The target is a bacterial Roadblock/LAMTOR2 domain-containing protein.

Target sequence: MTFSELVQKLQKDYGLEAALVVTTDGLVVDAATASGTEIDAEAIAANAVSGLLMLEALGQEFASTPRQAIIEFDRHLVLVAPLDQDTALVLVAAGSANLGRLRLAVRRLGTLTSEATPSVSA

Starting nanobody, numbered sequentially along the chain: EVQLQASGGGLVQAGGSLRLSCAASGRTESIAIVAWFRQAPGKEREFVTAILVELDLTSYTDSVKGRFTISRDNAKNTVYLEMNSLKPEDTAVYYCATAPYFNINRYTEESAYDYWGQGTQVTVSS

Folding the sequences together gives this model.
């Protein structure tokens, strides 16, 4: 499995406007975009990584690292999640997307650490 | 905790087919990836194939591409390995393994997997 296959499958199966794998430096590794979508993948990557770094600082208050960040705009959803130590996943969906299904799928795709796996109630 | 039971092995002539099953029980909703590994006599255990559960995205080692197919039955918590055009080189103990998280850089390594089945013997005679 490659990053290219991952983003293509995610984009297709969930009807995303875009699916990106980005480095922790904000560079696009692989992207899949829907036809006719005008997405500035480099701008989204840089902003998503900056946002994730800010959320990591917030997580220090809880002795935790963020698993996912979800940003709801008027007509879009953006999901940002660490994928491994050096990369993150960035998904852009329509505001009407099935967020619950998408969130669950992404939760299983990556981990930064599991030294203290939280006991998730319900 | 996940428990795995591999079955379906046996003796088959070269060119034949077998279907292996890996039945999962326990916390099966936490399974992200299921893989098959094999160990031939005198060799190290090697990656054969994997399926990423949520996306049905699959990967195969080169020596089995086009001959082996991994699939799953969503309702039965069971993963299958269809093995066609079997060769004597495919003779091994086949193990299924699972993990709660997928690592795209390491999923072909044994160390990426937390839970292992007991294995099932596949023997291909010439």
């Amino acid at each position: 499995m490659t990053f290219s296959e991952l983003v293509q499958k995610l984009q297709k199966d969930y009807g995303l406007e875009a699916a990106l794998v980005v480095t922790t430096d904000g560079l696009v590794v692989d992207a899949a975009t829907a036809s006719g979508t005008e997405i500035d993948a480099e701008a989204i990557a840089a902003n998503a990584v900056s946002g994730l770094l800010m959320l990591e600082a917030l997580g220090q208050e809880f002795a935790s690292t963020p698993r996912q960040a979800i940003i709801e705009f008027d007509r879009h959803l953006v999901l940002v999640a660490p994928l491994d130590q050096d990369t993150a996943l960035v998904l852009v969906a329509a505001g009407s997307a099935n967020l619950g299904r998408l969130r669950l799928a992404v939760r299983r795709l990556g981990t930064l650490t599991s030294e203290a796996t939280p006991s998730v109630s319900a | 905790e996940v428990q795995l039971q591999a079955s379906g092995g046996g003796l088959v002539q070269a060119g034949g087919s077998l279907r292996l099953s890996c039945a999962a029980s326990g916390r099966t909703e936490s399974i992200a990836i299921v893989a098959w590994f094999r160990q031939a006599p005198g060799k190290e255990r090697e990656f054969v194939t994997a399926i990423l559960v949520e996306l049905d995205l699959t990967s195969y080692t080169d020596s089995v591409k086009g001959r082996f197919t991994i699939s799953r039955d969503n309702a039965k918590n069971t993963v299958y390995l269809e093995m066609n055009s079997l060769k004597p080189e495919d003779t091994a103990v086949y193990y299924c393994a699972t993990a709660p998280y997928f690592n795209i850089n390491r999923y072909t390594e044994e160390s990426a997997y937390d839970y292992w089945g007991q294995g099932t013997q596949v023997t291909v005679s010439s």

All structures and effects here come from comparing computed predictions of the interface, not from measurements.

Round 1. What does Y107->R, in the binder's CDR3, do to the starting design?

Result: Predicted binding is greatly reduced. Y107 lies against target M1 and hydrogen-bonds to its backbone, whereas the arginine variant cannot be placed reliably on the target. A positive charge may be unwelcome so near the target's amino terminus. The starting design remains the running best.

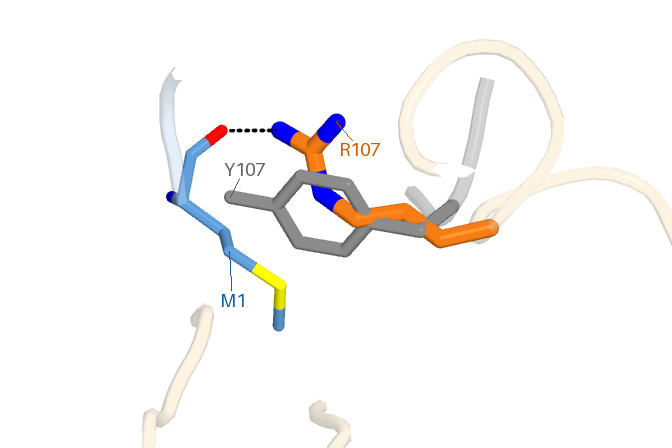
Y107->R beside target M1, with the old side chain in gray, the new one in orange and target residues in blue. In every panel, a dashed line is a polar contact in that particular model; a bond that most other predictions lack is treated as absent in the text.

Round 2. How does L52->T/E54->L/L55->E/Y107->I, spanning CDR2 and CDR3, fare?

Result: This variant is expected to be a much weaker binder and is dropped. Originally, binder L52 touches target M1 and L109, E54 hydrogen-bonds to target Y14, and L55 rests on target K9 and L10. No dependable complex emerges after the mutations. Making two leucines polar plausibly costs hydrophobic contact, but the four effects cannot be separated.

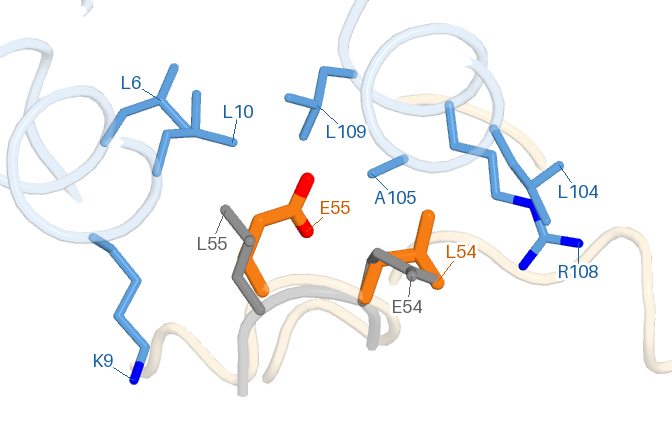
L55->E and E54->L, overlaid on the earlier pose, near target K9, L10, L104 and A105.

Round 3. What follows from L52->W/N105->R/Y107->I?

Result: The design is predicted to bind far more weakly, so the running best stands. W52 keeps the leucine's partners and adds target L6. In CDR3, R105 leans on target F3 but loses the asparagine's hydrogen bond to target D84, while I107 touches target M1 without bonding to its backbone. The lost hydrogen bonds or the tryptophan's bulk could be responsible.

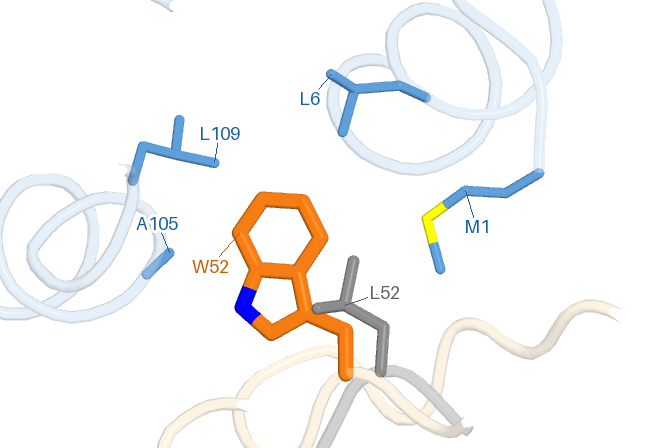
L52->W among target M1, L6, A105 and L109.

Round 4. What is the effect of L57->F alone, in CDR2?

Result: It is expected to reduce affinity sharply. L57 fits against target M1 and E5, and with phenylalanine the binder has no convincing placement. Both side chains are hydrophobic, so the rigid ring may simply be a poor fit here. Leucine stays.

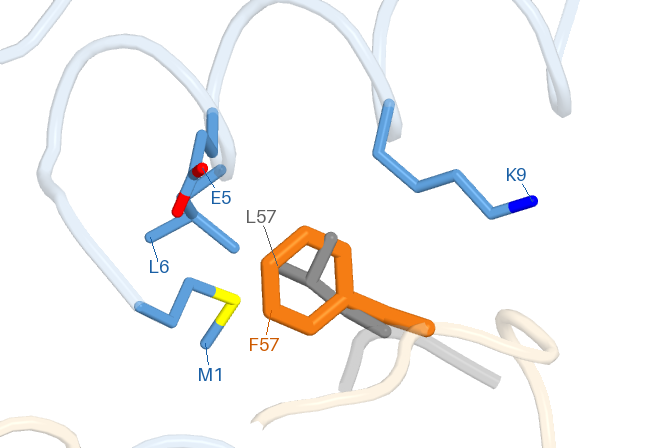
L57->F beside target M1, E5, L6 and K9.

Round 5. How does S30->E/N103->D/N105->R, in CDR1 and CDR3, compare?

Result: Predicted binding is improved, and this becomes the running best. S30 had no stable partner, but E30 lies against target R108, whose charge it complements. R105 touches target F3 and replaces the hydrogen bond to target D84 with a salt bridge, which it did not form in round 3. Position 103 makes no lasting contact either way.

Binder A32, P100 and Y101 also engage target R108, while E54 loses its bond to target Y14. Better charge pairing is a likely explanation, though no single mutation can take the credit.

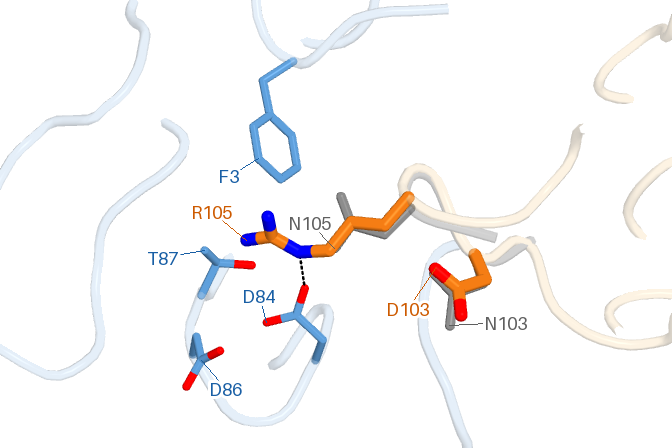
N105->R and N103->D near target F3, D84, D86 and T87.

Round 6. What happens when Y107->D is added?

Result: The variant is predicted to bind more tightly and is carried forward. Aspartate preserves both the contact with target M1 and the hydrogen bond to its backbone, so the ring appears dispensable. Nearby, binder I104 trades target T2 for L6, and D103 comes close to the like-charged target D84. An acid may suit the target's positive amino terminus, which would also fit the outcome with arginine in round 1.

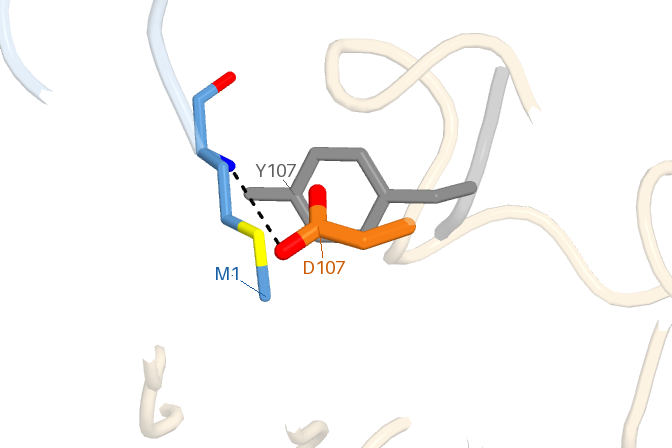
Y107->D beside target M1.

Round 7. What does E29->D do in CDR1?

Result: Predicted binding is essentially unchanged, and the running best keeps E29. Either acid makes a backbone hydrogen bond with target R108, an interaction that probably depends little on side-chain length.

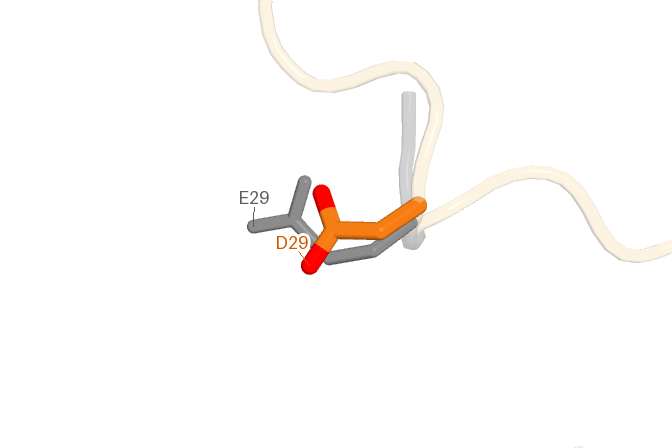
E29->D, with no target residue near enough to be drawn.

Round 8. How does E29->D/I31->L/D56->G/S111->D, spread over all three CDRs, perform?

Result: The combination is expected to enhance affinity and becomes the running best. D29 only grazes target R108, and the backbone hydrogen bond passes to binder E30. Before and after, position 31 just brushes target R108, position 56 just brushes target K9, and position 111 has no regular partner. These contacts do not explain the gain.

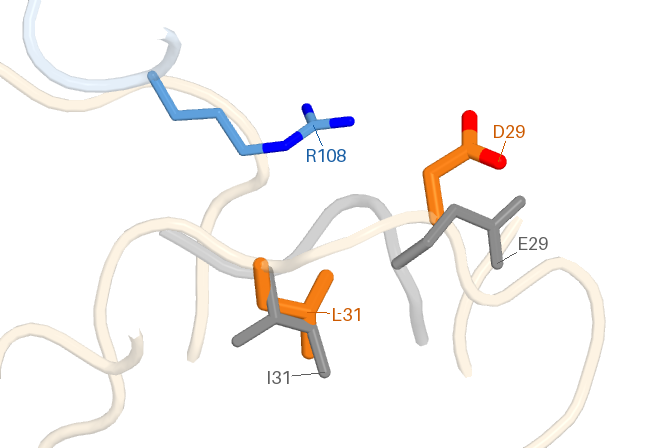
E29->D and I31->L near target R108.

Round 9. What comes of I33->V in CDR1?

Result: Expected affinity stays about level, so I33 is retained. The shorter valine gives up a marginal contact with target M1, while binder I104 gains a backbone-to-backbone hydrogen bond with that residue. The missing methyl group seems to matter little.

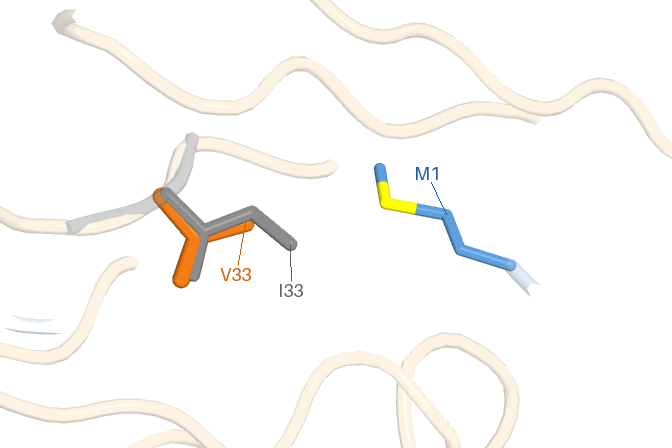
I33->V near target M1.

Round 10. Where does D29->E/R105->K/D107->Y/D111->S lead?

Result: A much weaker binder is predicted, and the mutations are discarded. K105 forms salt bridges with target D84 and D86 but lacks arginine's contact with target F3. Y107 still bonds to target M1, and neither E29 nor S111 has a steady partner. In CDR2, L52 loses target L109 and L55 loses target K9. Poorer packing may outweigh the added salt bridge, though the cause is not isolated.

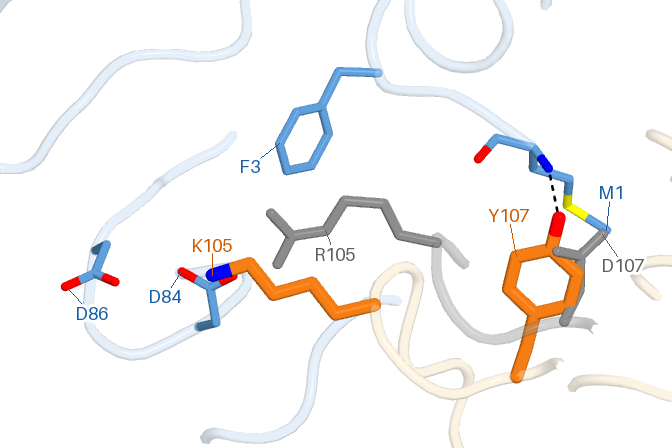
R105->K and D107->Y with target M1, F3, D84 and D86.

Round 11. How does the running best respond to D107->G?

Result: Predicted binding is reduced, so D107 stays. Glycine has no side chain to touch target M1 or bond to its backbone, and a new backbone hydrogen bond between binder I104 and M1 apparently does not compensate. This suggests that aspartate contributes something of its own, beyond being smaller than tyrosine.

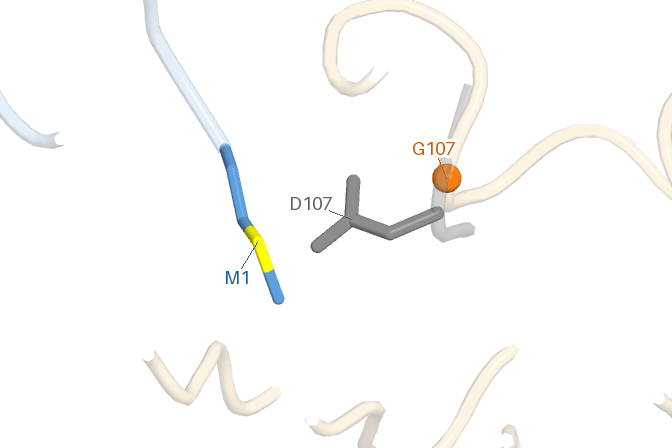
D107->G beside target M1.

Round 12. What does L57->R do in CDR2?

Result: The nanobody is predicted to bind far more weakly, and the mutation is rejected. L57 now rests on target M1, E5 and K9, whereas the arginine variant finds no trustworthy binding arrangement. Arginine could in principle pair with E5, but it is longer than leucine and may be repelled by K9.

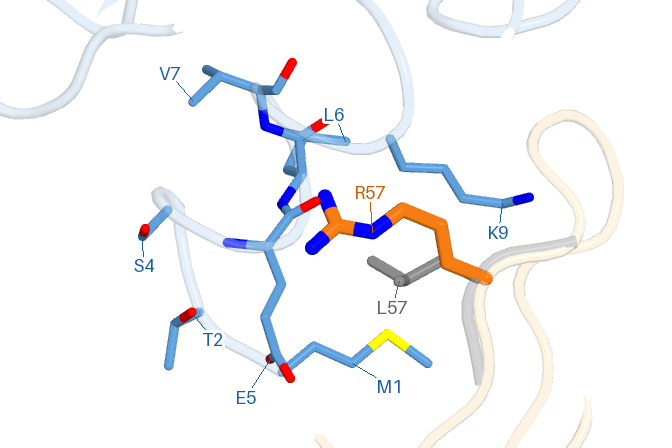
L57->R, overlaid on the earlier pose, near target M1, E5, L6 and K9.

Round 13. What is the outcome of L31->Q/L52->I/L57->S/P100->Y?

Result: Expected affinity falls steeply, leaving the running best in place. The mutations alter L52 and L57, which both touch target M1, along with CDR3's P100, whose backbone bonds to target R108, and the peripheral L31. The new complex is too uncertain to read contacts from. Serine may be too small and polar to replace L57, but any of the four could contribute.

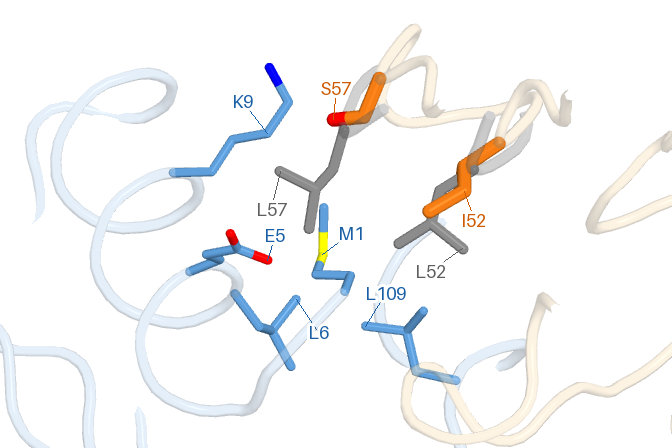
L57->S and L52->I among target M1, E5, L6, K9 and L109.

Round 14. How does D29->E/D103->N/D107->Y compare?

Result: Predicted binding is greatly reduced, and the set is not kept. N103 touches target T111 and removes the like-charge pairing with target D84, which looks helpful in isolation. Y107 keeps the bond to target M1, and E29 has no stable contact. However, binder L52 loses target L109, and I104 loses target L6. As in round 10, the returning tyrosine may shift the neighboring packing.

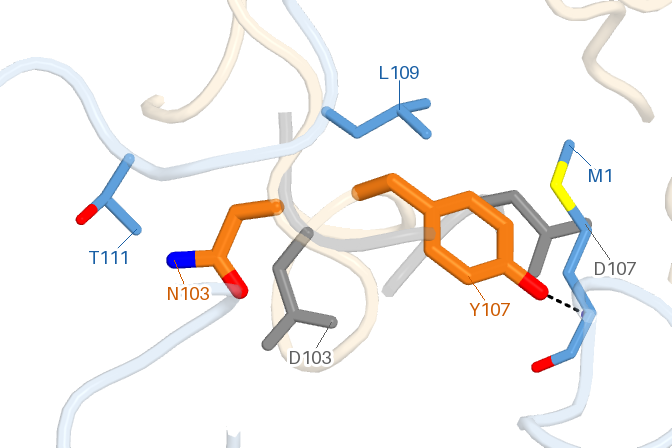
D107->Y and D103->N with target M1, L109 and T111.

Round 15. What is the effect of L55->M in CDR2?

Result: The variant is predicted to bind about as tightly as the running best, which keeps L55. Methionine maintains the contacts with target K9 and L10 and also reaches target L6. This stretch of helix appears to accept either hydrophobic side chain.

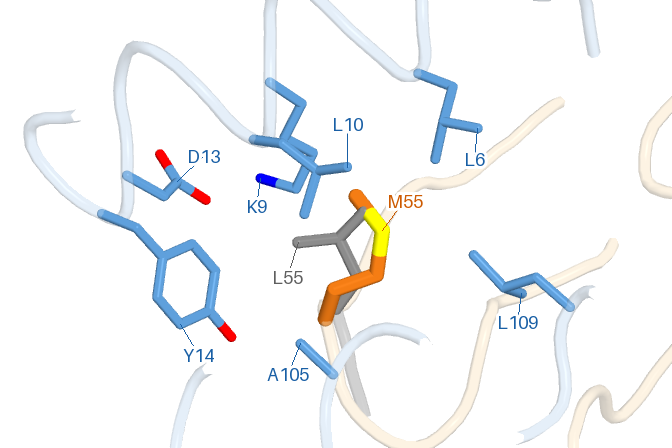
L55->M near target L6, K9, L10, D13 and Y14.

Round 16. What happens with L31->I/R105->Y/D107->Y?

Result: It is expected to be a far weaker binder and is set aside. Y105 touches target F3 but cannot form the salt bridge with target D84. Y107 retains the bond to target M1, and I31 has no lasting contact. Binder E30 loses its backbone bond to target R108, while L52 and L57 lose target L109 and K9, respectively. Every variant restoring Y107 loses that L52 contact, which casts suspicion on the tyrosine, although each carries other mutations.

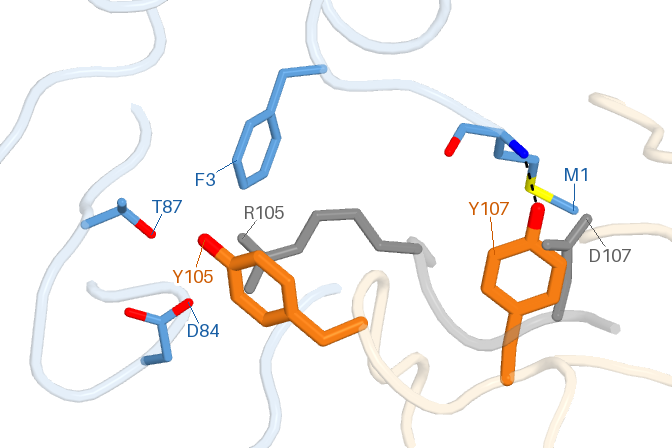
R105->Y and D107->Y with target M1, F3, D84 and T87.

The best design overall comes from round 8 and is predicted to bind much more tightly than the start. It carries E29->D/S30->E/I31->L/D56->G/N103->D/N105->R/Y107->D/S111->D.

Final sequence: EVQLQASGGGLVQAGGSLRLSCAASGRTDELAIVAWFRQAPGKEREFVTAILVELGLTSYTDSVKGRFTISRDNAKNTVYLEMNSLKPEDTAVYYCATAPYFDIRRDTEEDAYDYWGQGTQVTVSS

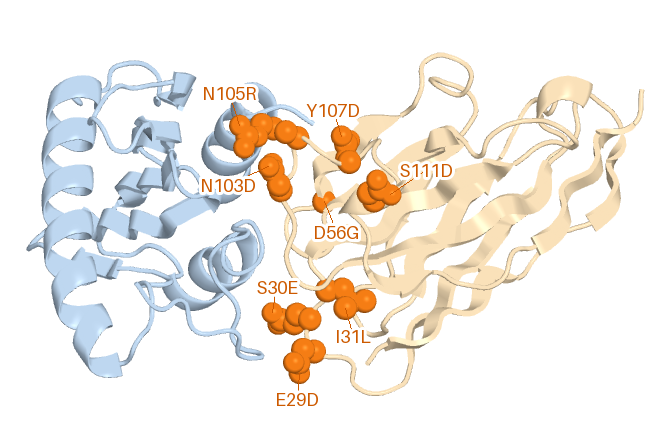
The final complex, with the target in pale blue, the binder in pale orange and side chains that differ from the start as orange spheres.

The predictions favor a binder that surrounds the target's M1 and the adjoining helix with aliphatic side chains. Binder L52 covers target M1 and L109, L57 covers M1, E5 and K9, and I104 covers M1, F3 and L6. Leucine or methionine at binder position 55 serves against target K9 and L10.

Around that core, they favor matched polar groups: aspartate at binder position 107 for the backbone of target M1, arginine at 105 for target F3 and D84, and glutamate at 30, which in the final complex forms salt bridges with target R107 and R108. The last two choices are supported only in combination. Binder A32, Y101 and the backbones of P100 and F102 also hold target R108.

The predictions argue against phenylalanine or arginine at binder position 57, and against arginine, glycine or tyrosine in place of D107. Less directly, they disfavor polar replacements for the CDR2 leucines. Trimming a side chain at the binder's edge, at position 29 or 33, does little on its own.